Side chains at the interface of a minibinder and a Providencia histone acetyltransferase

A methionine at the very beginning of the target chain marked one end of the binding site and led into an exposed beta strand. The target was a histone acetyltransferase from Providencia, possibly a single domain of it, and the binder was a 78-residue miniprotein. All complexes described here were modeled, and all binding outcomes were predicted from them, not measured.

Target sequence: MYVIRLANVSDARLLPDIEKSAAQIFLGHEKFSWIAQGNVQTEQDHLNFIQRKMEWVAVNGSDEPIGFINVEKQVNSLHICELSVCQQWQGQGIGKQLVNHIIDLALAQKIPAISLTTFCDIPWNAPYYQRLGFHIIKHENLTNELKSILQHEMDAGFQVDERCAMIKIVN

Starting binder sequence: SKSLLVRYSVTSKTKSDAEIKAAEAKAQALADEFENGFNPNYTDEEVEAYRRRLVKAAQKLAKENPGFEFVFWIFILD

The predicted pose of the binder on its target:
Amino acid sequence: MYVIRLANVSDARLLPDIEKSAAQIFLGHEKFSWIAQGNVQTEQDHLNFIQRKMEWVAVNGSDEPIGFINVEKQVNSLHICELSVCQQWQGQGIGKQLVNHIIDLALAQKIPAISLTTFCDIPWNAPYYQRLGFHIIKHENLTNELKSILQHEMDAGFQVDERCAMIKIVN
Amino acid sequence: SKSLLVRYSVTSKTKSDAEIKAAEAKAQALADEFENGFNPNYTDEEVEAYRRRLVKAAQKLAKENPGFEFVFWIFILD
């Protein structure tokens, strides 16, 4: 049993550790193992999302966070900034339900698309989102907002071909 | 004024469709109770306390109905 709800300020201190836990899946990866020990969204980052009502959590029966999703509004989309489910709770569809919640929000608000960036070739990344109806955006079709996000990721150490932007048209 | 909306999903690996429907009726009753009992004039602290009571009630429902997976969504609408 778990509950999906809007994040509140008391959740913020717990959420960085959820991202660290979620990243443990990368430990065995030849190219991306450094992500498991890399930087995560800070407590202050989470407080900023929460203040804007742009973050949702999955909680266990004790109202303790076990996963989260946060978004940023772009010109024609909701952009998923981070989706994390702690390692213990992975494989139960929680990530899918968090993404479905964002889809429902976009529909209710008449926002025509949802976007994200992810690893192109990792099975729990781009192929996962493709099964949810997202499509990889060709470089010539990238918005300036998505180009900026991908550029910041390259500045953080990703190669140009490791990350991709994806979009789902809603409505 | 504020309102509360509760949605749910009930699944099972081992229960029949009829048993799942009966468990859904219990989740609906829980949703109705909390939607109807919500005070539109709650402060943010009172909303948070009420939401925690709902999560605890959902946990109790799940413990009383083993063999089902319960998922709840809680929305606070302005």

In the starting design, the binder's second strand paired with that target strand, with backbone hydrogen bonds running from binder Phe70, Phe72 and Ile74 to target Tyr2 and Ile4. The binder's second helix covered target Met1, Val3 and Arg5 and the loop carrying Gly61 and Asp63. Binder Trp73 and Phe75 reached a target helix at Gln97 and His101. Each variant below was one edit to the current lead, meaning the best binder so far, and was judged against it.

After tryptophan was put in place of Arg51, in the binder's second helix, the binder was predicted to hold the target far more loosely than the starting design did. Arg51 had rested against target Arg5, two positive charges side by side. Tryptophan removed that pairing and touched target Arg5, Leu6 and Asn8, and a few contacts appeared elsewhere, but binder Val55 lost its packing against target Val3, Gly61 and Asp63. The bulky ring probably disturbed the seating of the helix. The starting design remained the current lead.

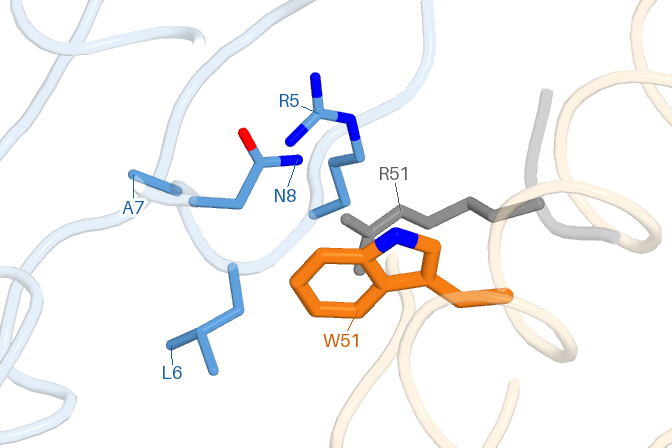
Tryptophan (orange) in place of binder Arg51 (gray), with target Arg5, Leu6, Ala7 and Asn8 in blue. These views use one predicted model apiece and draw its polar contacts as dashes; the text goes by what most predictions agree on, which may be fewer bonds.

When lysine was introduced in place of Arg7, on the binder's first strand, predicted binding improved. The edit kept the positive charge while exchanging a broad guanidinium group for a compact amine. Neither side chain made a lasting contact with the target, so the contacts did not explain the gain. This variant became the current lead.

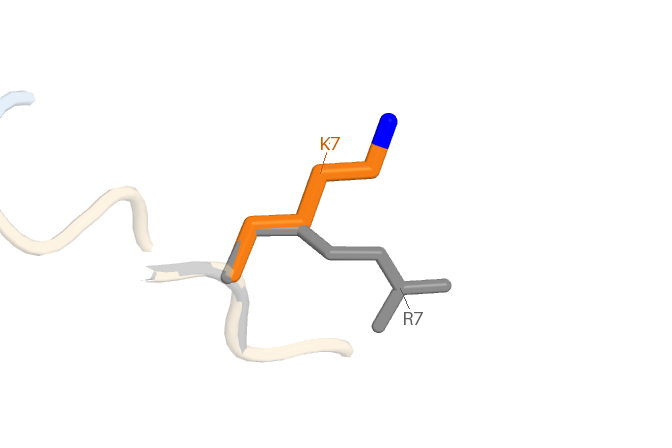
Lysine in place of binder Arg7, with no target residue near enough to be drawn.

Leucine in place of Glu48, in the second helix, left computed affinity about level. The glutamate had formed a hydrogen bond to target Asn8 but lay near the like charge of target Asp63. Leucine simply rested against Asn8, and a salt bridge appeared between binder Asp78 and target Lys53. These gains and losses may have canceled. The edit was not kept.

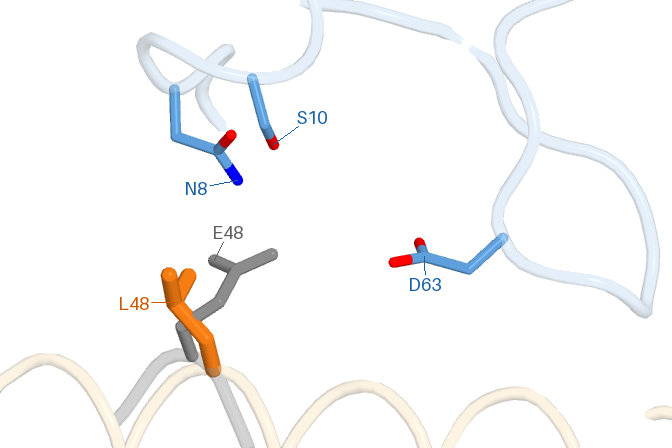
Leucine in place of binder Glu48, with target Asn8, Ser10 and Asp63.

With tyrosine in place of Phe72, in the middle of the pairing strand, the binder's predicted grip was far weaker than the current lead's. Phe72 had lain against target Met1 and Val3 while its backbone bonded to target Tyr2 and Ile4. The variant could not be placed reliably on the target, so its contacts were unknown. One plausible inference was that this nonpolar patch offered no partner for the added hydroxyl, which is costly to bury. Phenylalanine stayed.

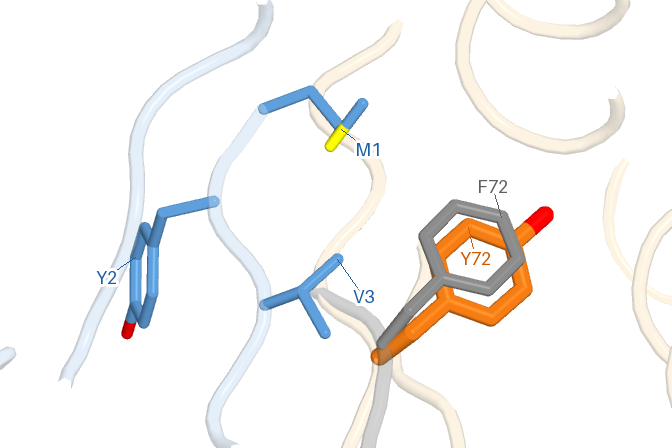
Tyrosine in place of binder Phe72, with target Met1, Tyr2 and Val3.

When tryptophan was introduced in place of Ile74, farther along that strand, modeled binding was greatly weakened. Isoleucine had touched target Val3 and shared a backbone hydrogen bond with target Ile4. Again no trustworthy arrangement of the complex emerged. Paired strands must lie close together, and the large indole may have been too much to fit beside them. The edit was dropped.

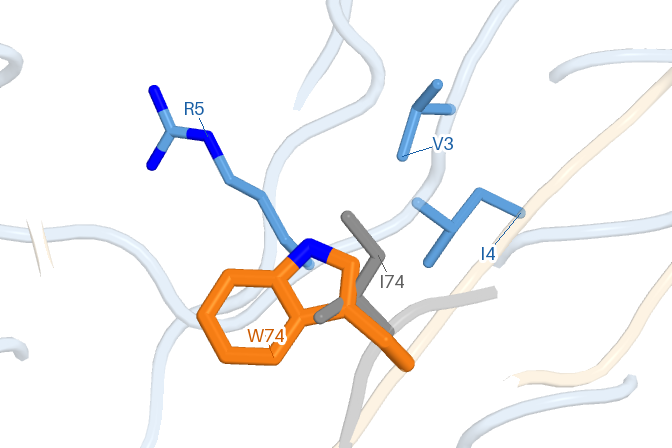
Tryptophan in place of binder Ile74, laid onto the earlier design's pose, with target Val3, Ile4 and Arg5.

Histidine in place of Trp73, between those two positions, raised predicted affinity. Side chains alternate along a strand, so this one pointed to the opposite face, where tryptophan had touched target Ile4 and Gln97. Histidine kept both contacts, added target His101, and formed hydrogen bonds to Gln97 and His101. Its small ring can both donate and accept such bonds, which probably suited these polar partners. Among other shifts, binder Lys7 gained a salt bridge to target Asp104, while binder Phe72 lost contact with target Met1. The current lead now carried Lys7 and His73.

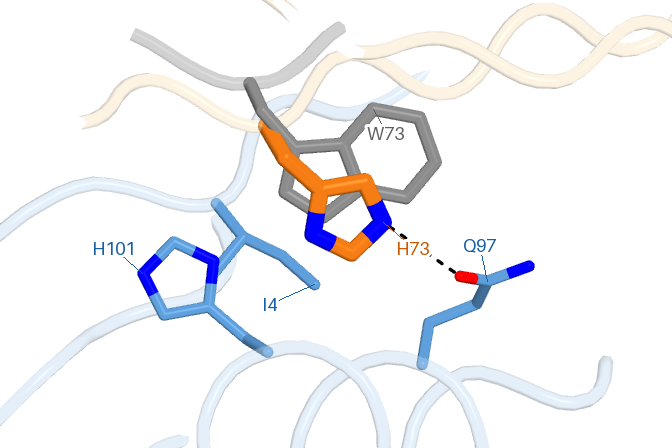
Histidine in place of binder Trp73, with target Ile4, Gln97 and His101.

After asparagine was put in place of Glu69, early in the pairing strand, the binder was expected to hold on about as tightly as the current lead. Glutamate had no consistent partner in that model, whereas asparagine formed a hydrogen bond to the backbone of target Met1. A bond at the rim of an interface competes with water, which may be why it added so little. Glu69 was retained.

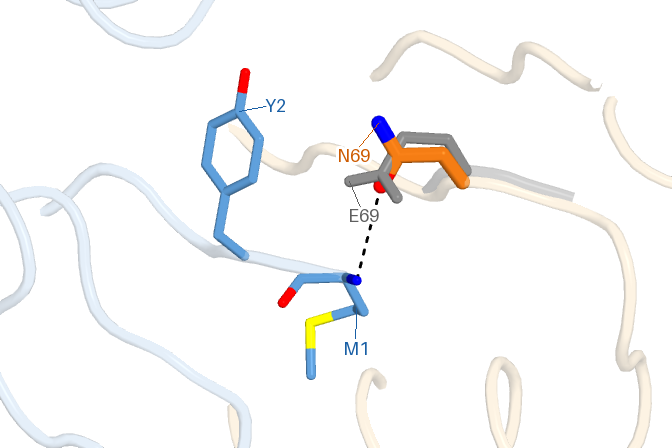
Asparagine in place of binder Glu69, with target Met1 and Tyr2.

When glutamine was introduced in place of Arg51, computed binding improved. In the current lead, the arginine had a salt bridge to target Asp63 but still lay against the positive target Arg5. Glutamine gave up the bridge, packed against target Arg5 and Leu6, and formed a hydrogen bond to the Leu6 backbone. Binder Gln59 also gained hydrogen bonds to target Asp63 and the backbone of target Asn60. Tryptophan had removed the charge too, so neutrality alone was not enough, and the likely advantage was a slim, neutral side chain able to bond to the backbone. Gln51 joined Lys7 and His73 in the current lead.

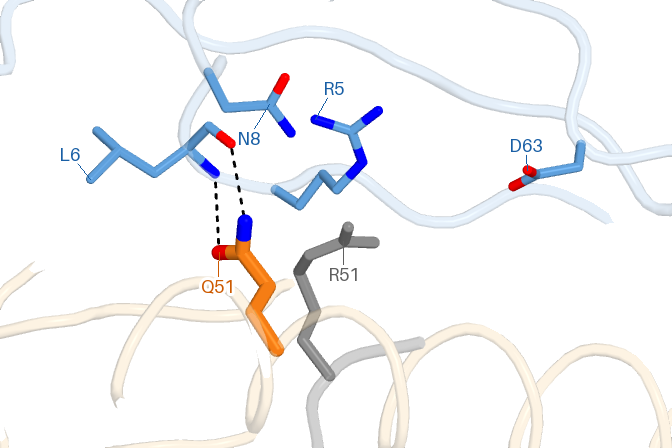
Glutamine in place of binder Arg51, with target Arg5, Leu6, Asn8 and Asp63.

Tryptophan in place of Phe70, on the pairing strand, made little difference to predicted affinity. The backbone hydrogen bond to target Tyr2 persisted, and the larger ring reached target Met1. This end of the strand apparently had more room than binder position 74, but filling it brought no clear benefit. The edit was not carried forward.

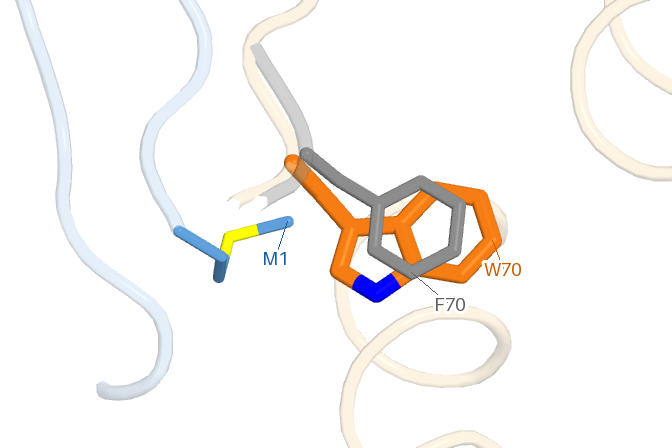
Tryptophan in place of binder Phe70, with target Met1.

With arginine back in place of Lys7, the modeled hold on the target was about as tight as the current lead's. Lysine's salt bridge to target Asp104 disappeared, and arginine found no stable partner, so the bridge seemed to contribute little. The earlier preference for lysine did not recur in this background, for reasons the contacts did not reveal. Lys7 stayed.

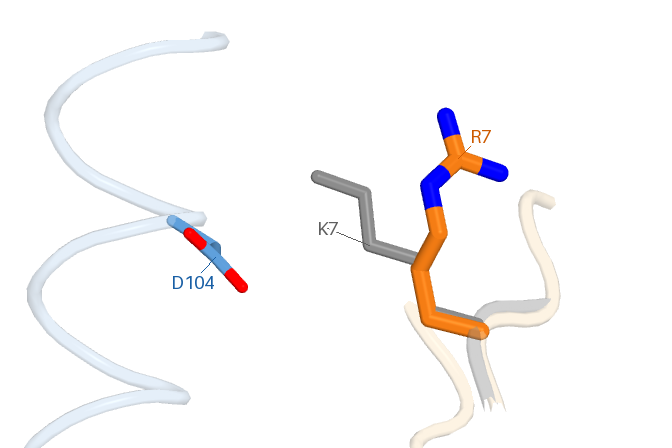
Arginine in place of binder Lys7, with target Asp104.

When tyrosine was introduced in place of Glu69, predicted binding was essentially unchanged. By this stage the glutamate had a hydrogen bond to the backbone of target Met1. Tyrosine traded it for ring contacts with target Met1 and Tyr2, apparently an even exchange, and the current lead stood.

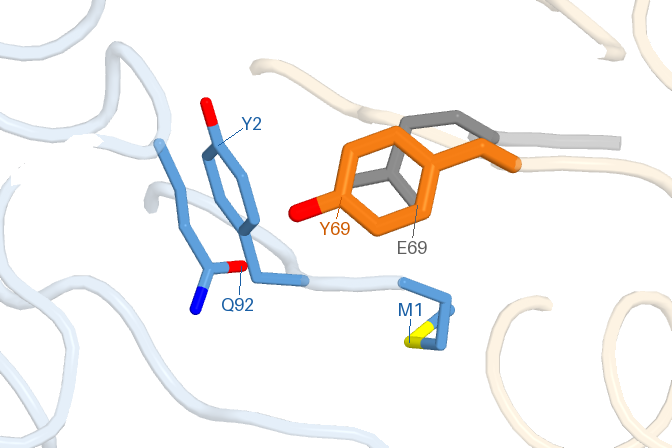
Tyrosine in place of binder Glu69, with target Met1, Tyr2 and Gln92.

Leucine in place of Ile74 gave much the same computed affinity. Both isomers touched target Val3 and Arg5 and kept the backbone bond to target Ile4. On the binder's helix, Val55 gained packing while Gln59 lost its hydrogen bonds. Set beside the tryptophan variant, this suggested that size mattered more than branching at position 74. Isoleucine was kept.

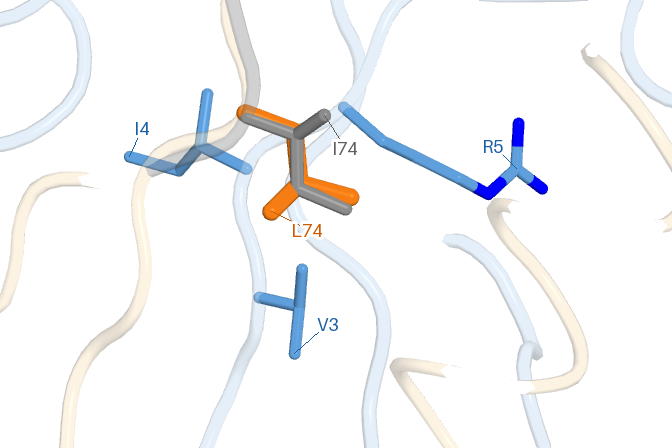
Leucine in place of binder Ile74, with target Val3, Ile4 and Arg5.

After alanine was put in place of Gln59, in the second helix, the binder was predicted to hold on about as firmly as before. Glutamine had touched target Met1, Gly61 and Asp63, with hydrogen bonds to Asp63 and the Asn60 backbone. Alanine reached only Gly61, while binder Val55 picked up target Val59 and Asp63. Either those hydrogen bonds were worth little or the new packing may have made up for them. The edit was set aside.

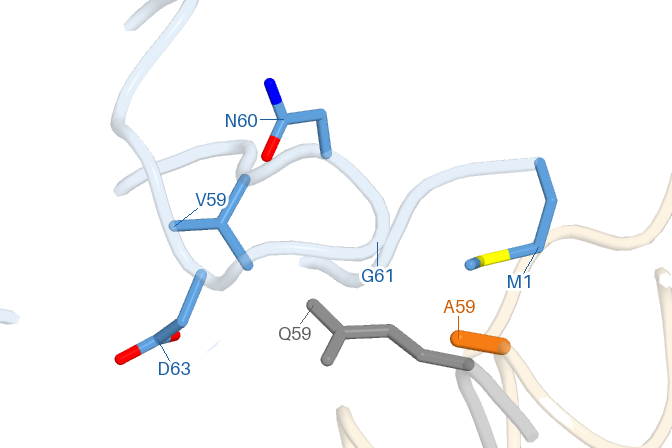
Alanine in place of binder Gln59, with target Met1, Val59, Asn60, Gly61 and Asp63.

When methionine was introduced in place of the neighboring Ala58, modeled binding hardly moved. Alanine had only grazed target Met1 and Val3. The longer side chain settled against Val3 and binder Phe72 regained Met1, but binder Val55 lost its own contact with Val3. Packing seemed mostly to have been redistributed, and Ala58 remained.

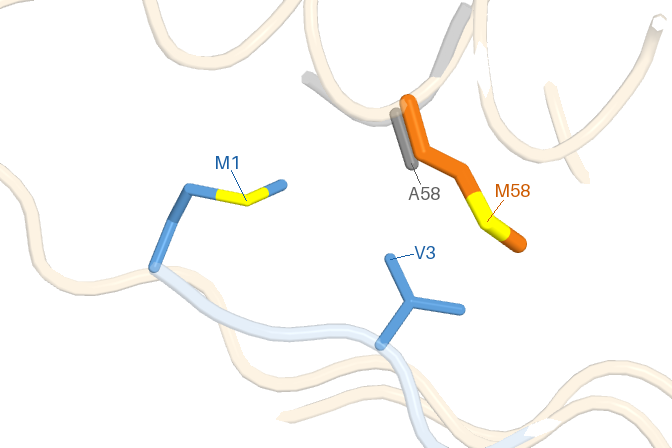
Methionine in place of binder Ala58, with target Met1 and Val3.

Aspartate in place of Glu69 left predicted affinity level with the current lead's. The shorter acid kept both the charge and the hydrogen bond to the backbone of target Met1. Acidic, amide and aromatic side chains had now fared alike here, as might be expected at a permissive rim position. The edit was not adopted.

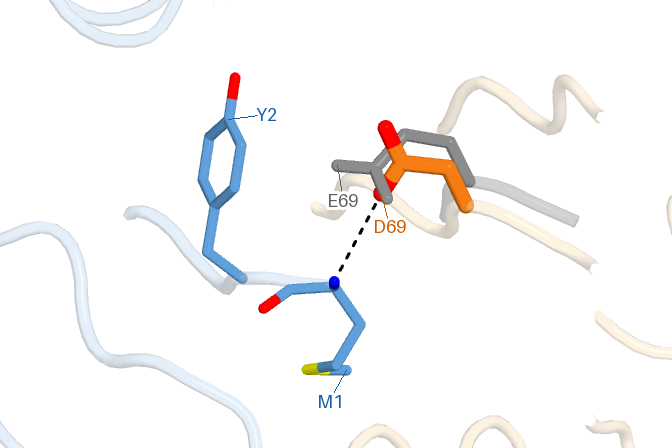
Aspartate in place of binder Glu69, with target Met1 and Tyr2.

With phenylalanine in place of Ala58, the binder's expected grip was again similar to the current lead's. The ring lay against target Val3, which alanine had scarcely reached, and binder Phe72 again met target Met1. Binder Val55 lost nothing this time, so the simpler reading of both variants at position 58 was that extra hydrophobic bulk fitted but added little. Alanine was kept.

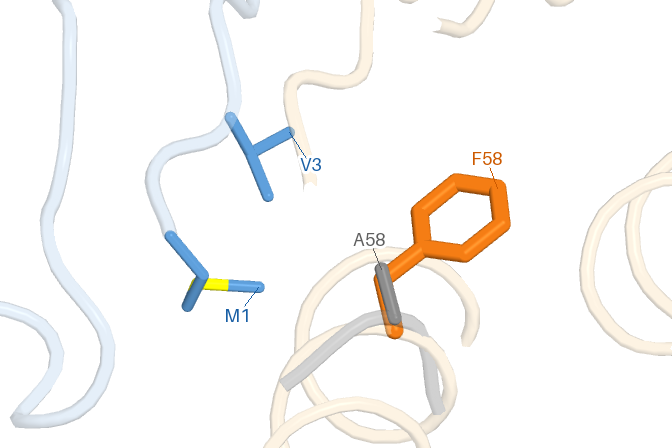
Phenylalanine in place of binder Ala58, with target Met1 and Val3.

When alanine was introduced in place of Ser9, on the first strand, computed binding stayed essentially the same. Neither residue engaged the target consistently, so removing the hydroxyl presumably cost the interface nothing. The current lead was unchanged.

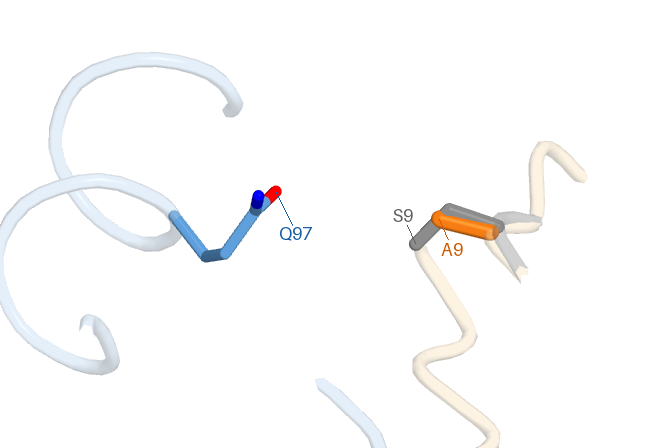
Alanine in place of binder Ser9, with target Gln97.

The best design overall carried lysine in place of Arg7, glutamine in place of Arg51 and histidine in place of Trp73. It was predicted to bind far better than the starting design, and its interface was modeled with confidence.

Final binder sequence: SKSLLVKYSVTSKTKSDAEIKAAEAKAQALADEFENGFNPNYTDEEVEAYQRRLVKAAQKLAKENPGFEFVFHIFILD

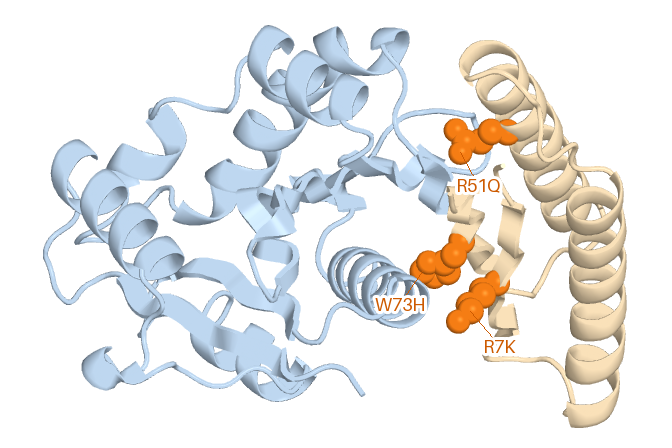
The whole final complex, with the target in pale blue, the binder in pale orange and the side chains that differ from the start as orange spheres.

Taken together, the predictions favored a binder that paired its backbone at positions 70, 72 and 74 with target Tyr2 and Ile4. On the face toward target Val3, they favored phenylalanine at binder position 72 and a medium aliphatic residue, isoleucine or leucine, at 74. On the opposite face they preferred histidine at 73, able to form hydrogen bonds with target Gln97 and His101. In the binder's helix they preferred the slim, neutral glutamine at 51, beside target Arg5 and within reach of the target's Leu6 backbone. Lysine at binder position 7 did at least as well as arginine, while positions 9, 48, 58, 59, 69 and 70 accepted the replacements tried without clear gain. The choices to avoid, by these predictions, were tyrosine at 72, tryptophan at 51 or 74, and, less severely, tryptophan at 73 or an arginine at 51 facing the target's own.